Researcher: The target is molybdenum cofactor cytidylyltransferase: MSADANIAVIVLAAGGSTRLGRPKQLVQFKGETLLEHTLKQVNMLGFQRKVLVLGSRHEEILGKIDVNGYQVVVNPDWQQGMASSIKLGLKAASAAEALDHALFLVSDQPFLERTNLIKLVHAQLTKNPKATYSKYGDNIGVPAIFSKEAFPLLMQLEGDEGAKKLIHLKDFDYGTEVFSKGGFDVDTEEDVRQLKQMDV
The starting nanobody is: QVQLVETGGGLVQPGGSLKLSCAASGSITNPDYTGWYRQAPGKQRELVATMIGDNSTISEDSVKGRFTISRDNAKNTVYLQMNSLKPEDTAVYYCNALLGKPNIKAYWGQGTQVTVSS

Predicted complex (target, then binder):
Amino acid sequence: MSADANIAVIVLAAGGSTRLGRPKQLVQFKGETLLEHTLKQVNMLGFQRKVLVLGSRHEEILGKIDVNGYQVVVNPDWQQGMASSIKLGLKAASAAEALDHALFLVSDQPFLERTNLIKLVHAQLTKNPKATYSKYGDNIGVPAIFSKEAFPLLMQLEGDEGAKKLIHLKDFDYGTEVFSKGGFDVDTEEDVRQLKQMDV
Amino acid sequence: QVQLVETGGGLVQPGGSLKLSCAASGSITNPDYTGWYRQAPGKQRELVATMIGDNSTISEDSVKGRFTISRDNAKNTVYLQMNSLKPEDTAVYYCNALLGKPNIKAYWGQGTQVTVSS
């Protein structure tokens, strides 16, 4: 038996890089930017829709990377917090056709690979929870995939709330899928220095 | 249409061996994920082994060292070699696959019965 599912991917890359002082999306690692790496890993799979949410310094980012295969949306409200980017991305992804699932991810996890996305999607399609989150150590977070039943809840997020907030709702059925290297994200010059040492 | 077909089940004595095959037909080639599950009567379906790319994992502790998963890309087939079989291994064994392209789609086989009995 088979399960057909319309799955959209939403890459959240709208945030400012105030602690780094330059766009973290453009940080180089292994010959490409962090954003290019993320877009490439997603492009290895046949998602129904691929949305890239930009905000801070979007013109500079678009001037330096190839975003072919993505619907680019620019969030003018990116300073209000993560929730505005999540909602804008979900609206854009669902505009033309109904979706069964939406996968959210960020560009500041340099060790994201196609295999992580495969495991996450497989878990979601097999167990059909409202969401499946990535687990790294004692934490859970992105990449995370949500069934359409969770879309109204995502649309209720506010401020700096991320999609992880939904786990605190009563009767919110969710699963996790291990992504051990997902706990490393790039936010500071120290993070960039640590990343460069791992490349060796 | 596109299907997964399990073969190789049957009746075997304790200590015996079986080799299960999961053959993909139609347009399924080189799935990004292949897994073997089993379901004993009255129990939930449980994951036994996975193949993701070239990486294999035996997921059930009670079968580690006894079961091996392998792949033949030319035949579009994934195998589960089951050695030192025990009565507790009695179950219907299911093949599961996920294609990542051109569209993401999951497939289940119909299952093959394995019975380990004196």
């Amino acid at each position: 038996m088979s399960a057909d599912a319309n799955i959209a991917v939403i890459v959240l890359a709208a945030g400012g890089s105030t602690r780094l002082g330059r766009p973290k999306q453009l940080v180089q690692f292994k010959g490409e930017t962090l954003l290019e790496h993320t877009l490439k890993q997603v492009n290895m799979l046949g998602f129904q829709r691929k949305v890239l949410v930009l905000g801070s310094r979007h013109e500079e980012i678009l001037g330096k990377i190839d975003v072919n295969g993505y619907q680019v949306v620019v969030n003018p409200d990116w300073q209000q917090g993560m929730a505005s980017s999540i909602k804008l991305g979900l609206k854009a992804a669902s505009a033309a056709e109904a979706l069964d699932h939406a996968l959210f991810l960020v560009s500041d996890q340099p060790f994201l690979e196609r295999t992580n996305l495969i495991k996450l999607v497989h878990a979601q399609l097999t167990k059909n929870p409202k969401a499946t989150y990535s687990k790294y150590g004692d934490n859970i977070g992105v990449p995370a995939i949500f069934s359409k039943e969770a879309f109204p809840l995502l649309m209720q997020l506010e401020g700096d709330e991320g999609a992880k907030k939904l786990i605190h709702l009563k009767d919110f059925d969710y699963g996790t899928e291990v992504f051990s290297k997902g706990g490393f994200d790039v936010d500071t010059e120290e993070d960039v220095r640590q990343l460069k040492q791992m490349d060796v | 249409q596109v299907q997964l077909v399990e073969t190789g089940g049957g009746l075997v004595q304790p200590g015996g061996s079986l080799k299960l095959s999961c053959a993909a037909s139609g347009s399924i080639t080189n799935p990004d994920y292949t897994g073997w599950y089993r379901q004993a009567p009255g129990k939930q379906r449980e994951l036994v082994a996975t193949m993701i790319g070239d990486n294999s994992t035996i997921s059930e502790d009670s079968v580690k060292g006894r079961f091996t998963i392998s792949r033949d890309n030319a035949k579009n087939t994934v195998y589960l070699q089951m050695n030192s079989l025990k009565p507790e291994d009695t179950a219907v064994y299911y093949c599961n696959a996920l294609l990542g392209k051109p569209n993401i789609k999951a497939y289940w086989g119909q299952g093959t019965q394995v019975t380990v009995s004196s």
How does it sit?

Modeller: Every structure here, and every gain, loss or tie, is a computational estimate, not a measurement. Numbering is sequential, not antibody-style. CDR1, CDR2 and the start of CDR3 meet a target helix at Arg114, Ile118, Lys119 and His122. CDR3 then follows the target's loop around Gly46 and its N-terminal strand.

Researcher: Would Asn96→Ile, Lys101→Trp, Pro102→Tyr and Ala106→Leu in CDR3 leave binding unaffected?

Modeller: No, predicted binding drops sharply, with no reliable pose. Asn96 hydrogen-bonds to the target's His122, which isoleucine's side chain cannot do, and Lys101 to the target's Asn43 backbone. Losing these may matter, but no single substitution can be blamed.

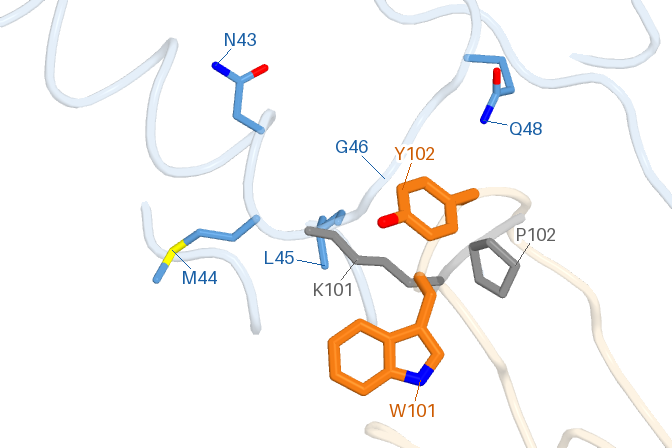
Lys101→Trp and Pro102→Tyr near target residues Asn43 to Gly46, with old side chains gray, new ones orange and the target blue. Dashes in these pictures mark polar contacts in a single prediction; the text goes by what most predictions agree on, which may be fewer bonds.

Researcher: Is Asp32→Asn in CDR1 with Ile52→Leu in CDR2 a gain, a loss or neutral?

Modeller: A large predicted loss, with the placement uncertain. Asparagine lacks the charge for Asp32's salt bridge to the target's Arg114, while leucine reshapes the side chain that lay against the target's Lys119.

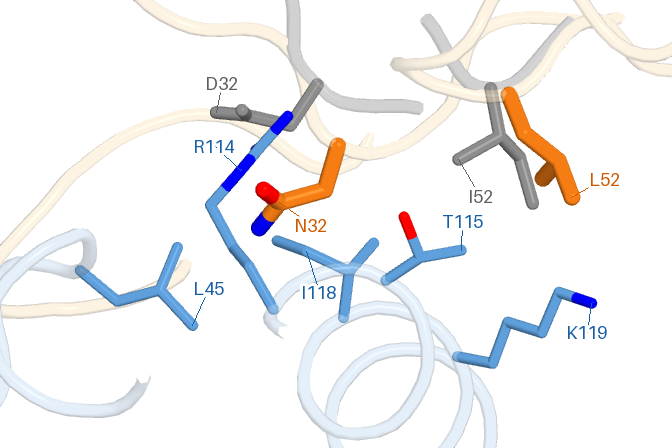
Ile52→Leu and Asp32→Asn, overlaid on the incumbent's pose, near target Arg114 and Lys119.

Researcher: How does Lys101→Gly with Ile104→Val look?

Modeller: Poor: modelled binding deteriorates greatly. Val104 keeps the target's Ile7 and Phe47 and adds a backbone hydrogen bond to Ala5. But Gly101 only grazes the target loop that lysine gripped, and the binder's Gly100 loses its backbone bond to Gly46 there. A loosened loop is a plausible cause.

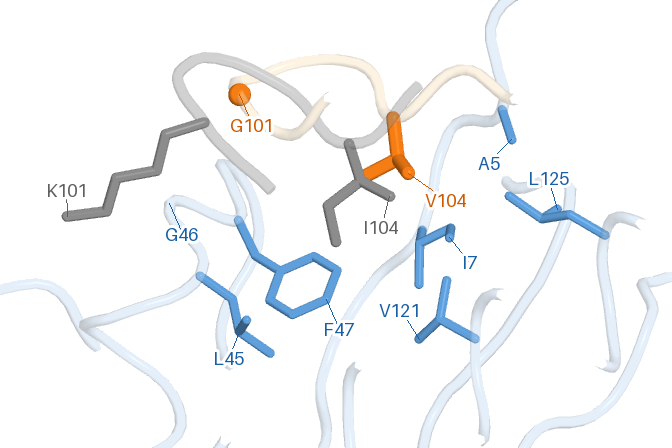
Ile104→Val and Lys101→Gly near target Ile7, Gly46 and Phe47.

Researcher: Do Asp32→Tyr, Leu98→Ser, Ile104→Glu and Tyr107→Trp hurt binding?

Modeller: Yes, badly, in the prediction, and no dependable pose emerges. Leu98 covers the target's Ile118 and His122, and Ile104 its Ile7 and Phe47. Serine and glutamate probably suit these largely nonpolar surfaces poorly.

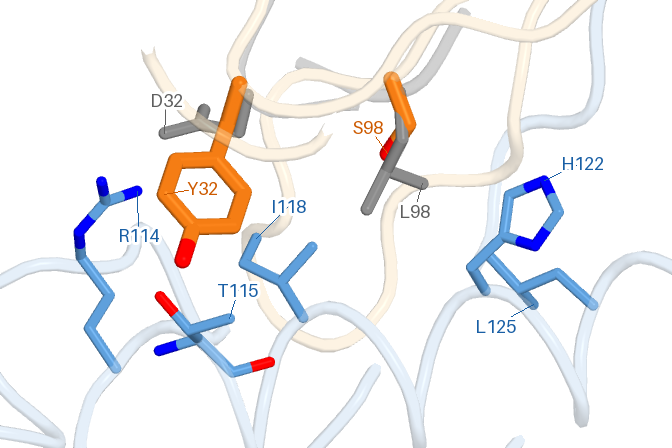
Asp32→Tyr and Leu98→Ser, overlaid on the incumbent's pose, near target Arg114, Ile118 and His122.

Researcher: Is the mutant with Asp32→Ser, Ile104→Asp and Lys105→Arg worse than the incumbent?

Modeller: Yes, it is predicted to be far worse, and cannot be placed with confidence. Arginine preserves the charge facing the target's Asp4, so I suspect the lost salt bridge at binder position 32 or the cost of burying Asp104.

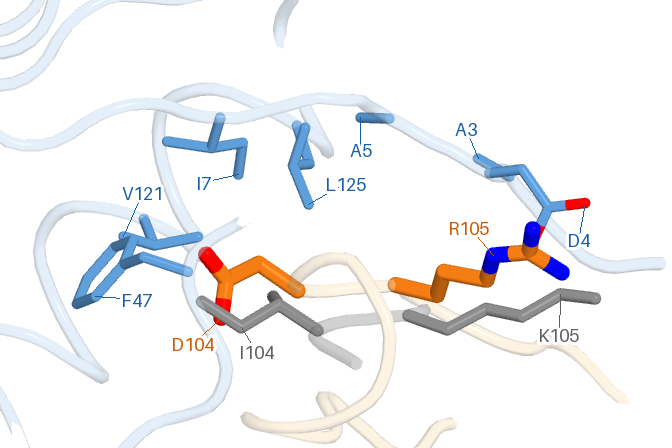
Ile104→Asp and Lys105→Arg, overlaid on the incumbent's pose, near target Asp4, Ile7 and Phe47.

Researcher: Following Tyr33→Phe and Lys105→Tyr, how does the binder compare?

Modeller: It is expected to bind worse. Phe33 keeps the target's His122 and adds Ile118. Tyr105 still touches the target's Asp4 but gives up the salt bridge and the contacts with Ser2 and Ala3, the likelier cost.

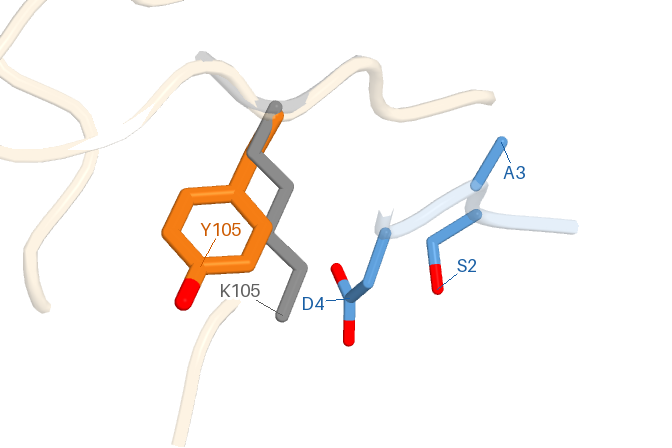
Lys105→Tyr beside target Ser2, Ala3 and Asp4.

Researcher: Would Asn103→Arg and Ala106→Asn leave binding unchanged?

Modeller: No, predicted binding rises, making this the incumbent. Asn103 only brushed the target's Gly46, whereas the longer arginine reaches Asp4 and hydrogen-bonds to Asn6. Asn106 trades a backbone bond with the target's Ala3 for contact with Leu125 and a hydrogen bond to Thr126. Either could help.

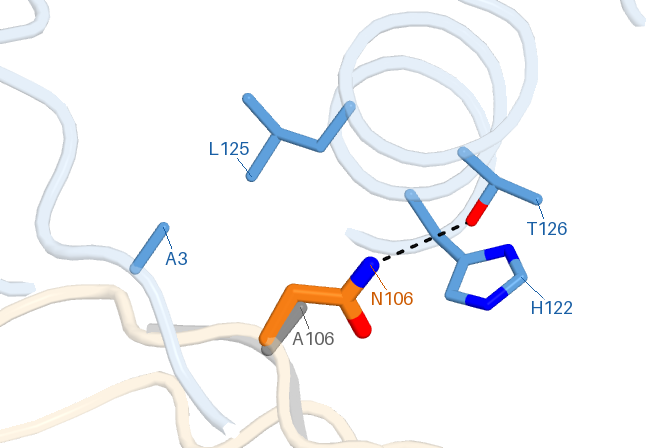
Ala106→Asn near target Ala3, Leu125 and Thr126.

Researcher: How would you label Tyr33→Glu, Leu98→Asp and Asn106→Glu?

Modeller: A large computed loss, without a trustworthy pose. All three lay along the target helix, at His122 or at Leu125 and Thr126. Acids there would probably shed water with little compensation.

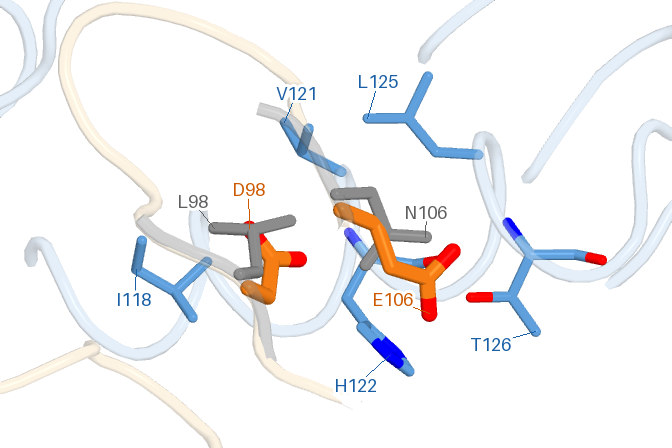
Asn106→Glu and Leu98→Asp, overlaid on the incumbent's pose, near target His122, Leu125 and Thr126.

Researcher: What is the outlook for Tyr33→Phe, Arg103→Gly and Tyr107→Pro?

Modeller: Very poor: predicted binding falls and the pose is unresolved. Glycine removes the side chain reaching the target's Asp4 and Asn6. Proline replaces the ring against its Ser2 and may distort CDR3.

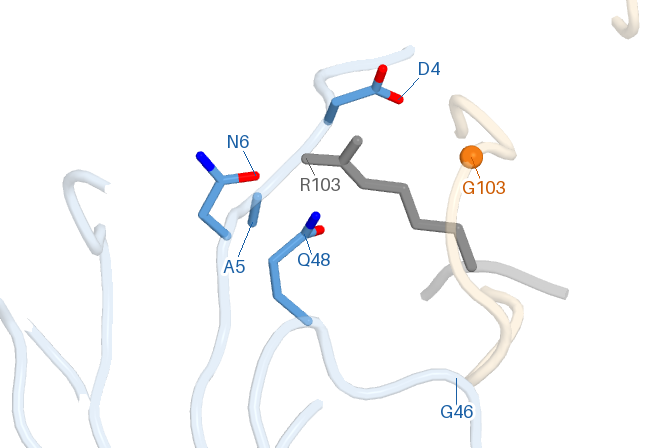
Arg103→Gly, overlaid on the incumbent's pose, near target Asp4 and Asn6.

Researcher: Do Tyr33→Ser, Asn96→Leu, Lys101→Tyr and Tyr107→Val harm binding?

Modeller: Yes, the modelled harm is large, with no convincing placement. The target's His122 stands to lose both Tyr33's ring and Asn96's hydrogen bond, though the other substitutions may contribute.

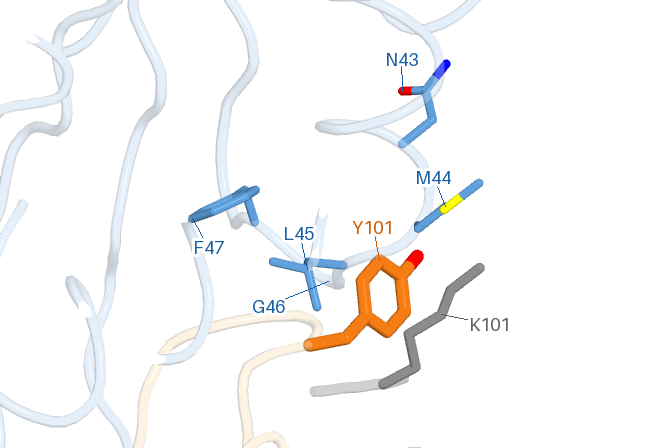
Lys101→Tyr, overlaid on the incumbent's pose, near target Met44 and Leu45.

Researcher: Is the mutant with Asp32→Ala, Tyr33→His, Pro102→Ala and Asn106→Ser worse?

Modeller: Yes, far worse by prediction, and its position is doubtful. Alanine cannot pair with the target's Arg114, and serine may be too short to cover Leu125 while bonding to Thr126.

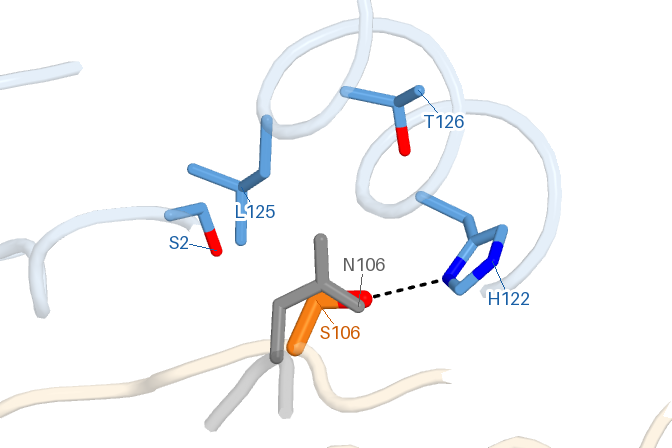
Asn106→Ser near target Leu125 and Thr126.

Researcher: After Ile52→Leu, Gly53→Tyr, Gly100→Ile and Ile104→Val, how does it compare with the incumbent?

Modeller: It is predicted to bind better and takes over. Two glycines become useful side chains. Tyr53, at a previously idle position, hydrogen-bonds to the target's Arg114 and lies against Ile118. Ile100 keeps the backbone bond to the target's Gly46 and nestles among Leu45, Phe47 and Ile118. Leu52 shifts from the target's Lys119 to Thr115, and Val104 bonds to its Ala5 backbone.

The added burial plausibly outweighs losing Asp32's salt bridge and Lys101's loop contacts. Leu52 and Val104 both appeared in losing mutants, so context seems to matter.

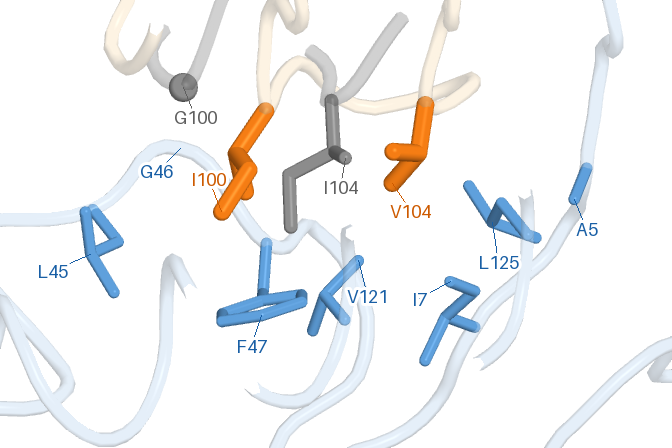
Ile104→Val and Gly100→Ile near target Ile7, Leu45 and Phe47.

Researcher: Is binding unaffected by Tyr33→Leu, Leu99→Arg and Lys101→Gly?

Modeller: No, predicted binding rises, and all three carry forward. Leu33 covers the target's Ile118 and His122 as tyrosine did, Arg99 finds no steady partner, and Arg103 loses its hydrogen bonds, so the contacts do not readily explain the gain. Gly101 may be tolerable now because Ile100 holds the target loop.

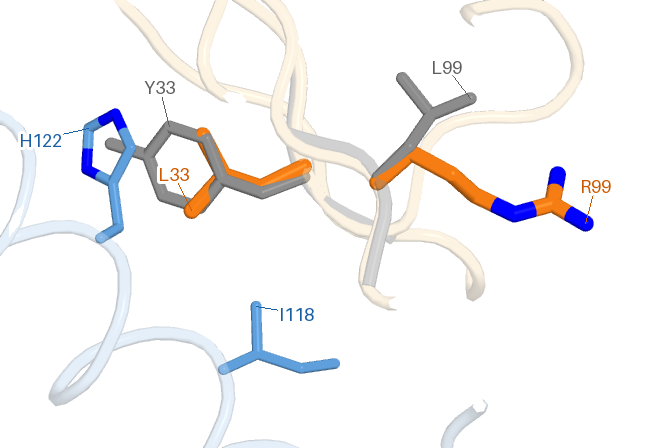
Tyr33→Leu and Leu99→Arg, shown with target Ile118 and His122.

Researcher: Gain, loss or neutral for Leu52→Phe, Leu98→Phe, Ile100→Gln and Pro102→Ala?

Modeller: A large predicted loss. Both phenylalanines touch more of the target helix, but polar Gln100 loses its Ile118 and Val121. Val104 also leaves the target's Phe47, and Asn106 its Leu125 and Thr126. The rings may crowd CDR3, or glutamine may anchor it poorly.

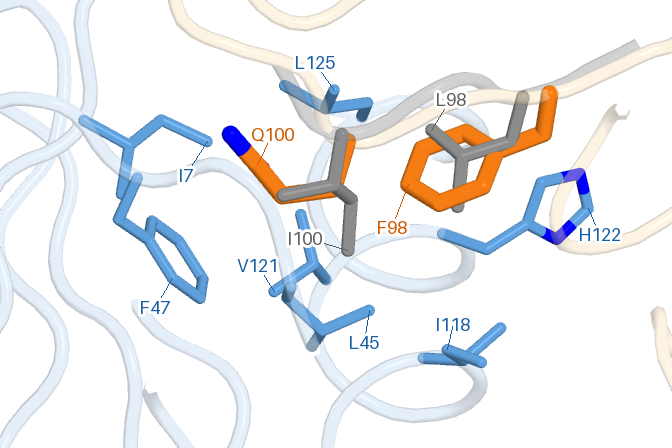
Ile100→Gln and Leu98→Phe near target Phe47, Ile118 and Val121.

Researcher: How do Leu33→Ile and Pro102→Tyr look?

Modeller: Unremarkable: computed binding is about the same, so the incumbent stays. Ile33 retains the target's Ile118 and His122, and Tyr102 meets its Gln48 as proline did.

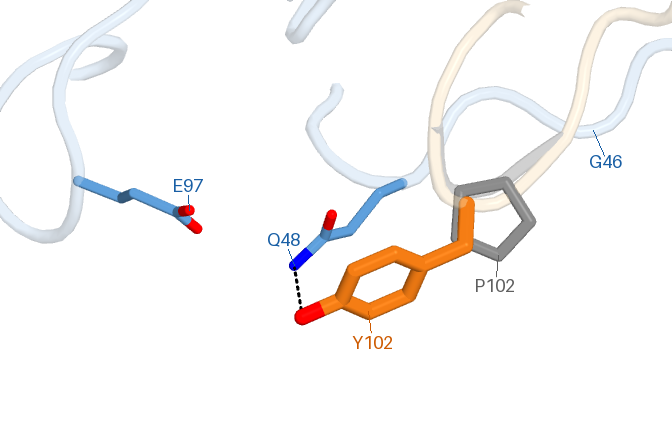
Pro102→Tyr beside target Gln48.

Researcher: Which design is best overall?

Modeller: The incumbent, with a confidently modelled interface and far better predicted binding than the start. It carries Tyr33→Leu, Ile52→Leu, Gly53→Tyr, Leu99→Arg, Gly100→Ile, Lys101→Gly, Asn103→Arg, Ile104→Val and Ala106→Asn: QVQLVETGGGLVQPGGSLKLSCAASGSITNPDLTGWYRQAPGKQRELVATMLYDNSTISEDSVKGRFTISRDNAKNTVYLQMNSLKPEDTAVYYCNALRIGPRVKNYWGQGTQVTVSS

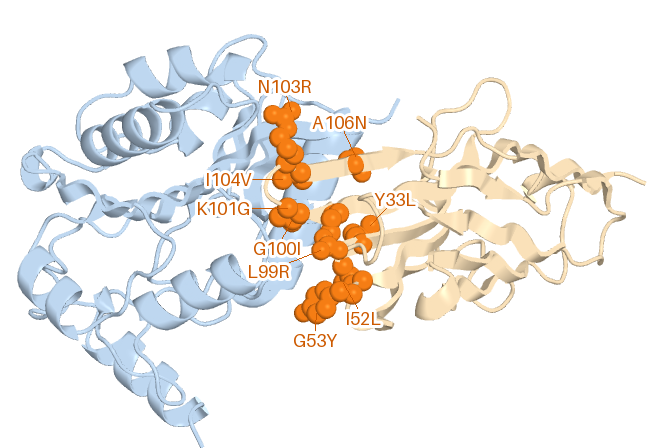
The final complex, with the target pale blue, the binder pale orange and changed side chains as orange spheres.

Researcher: What does this target want from a binder?

Modeller: The predictions favor aliphatic side chains at binder positions 33, 98, 100 and 104, covering the target's Ile7, Phe47, Ile118, Val121 and His122. Around these they favor matched polar partners: Tyr53 for the target's Arg114, Asn96 for His122, Lys105 for Asp4 and Asn106 for Thr126. Binder positions 100 and 104 also bond through the backbone to the target's Gly46 and Ala5.

They disfavor acidic or polar replacements in that nonpolar core, and stripping Lys101 without another grip on the target loop. Substitutions always came in groups, so these preferences are inferences.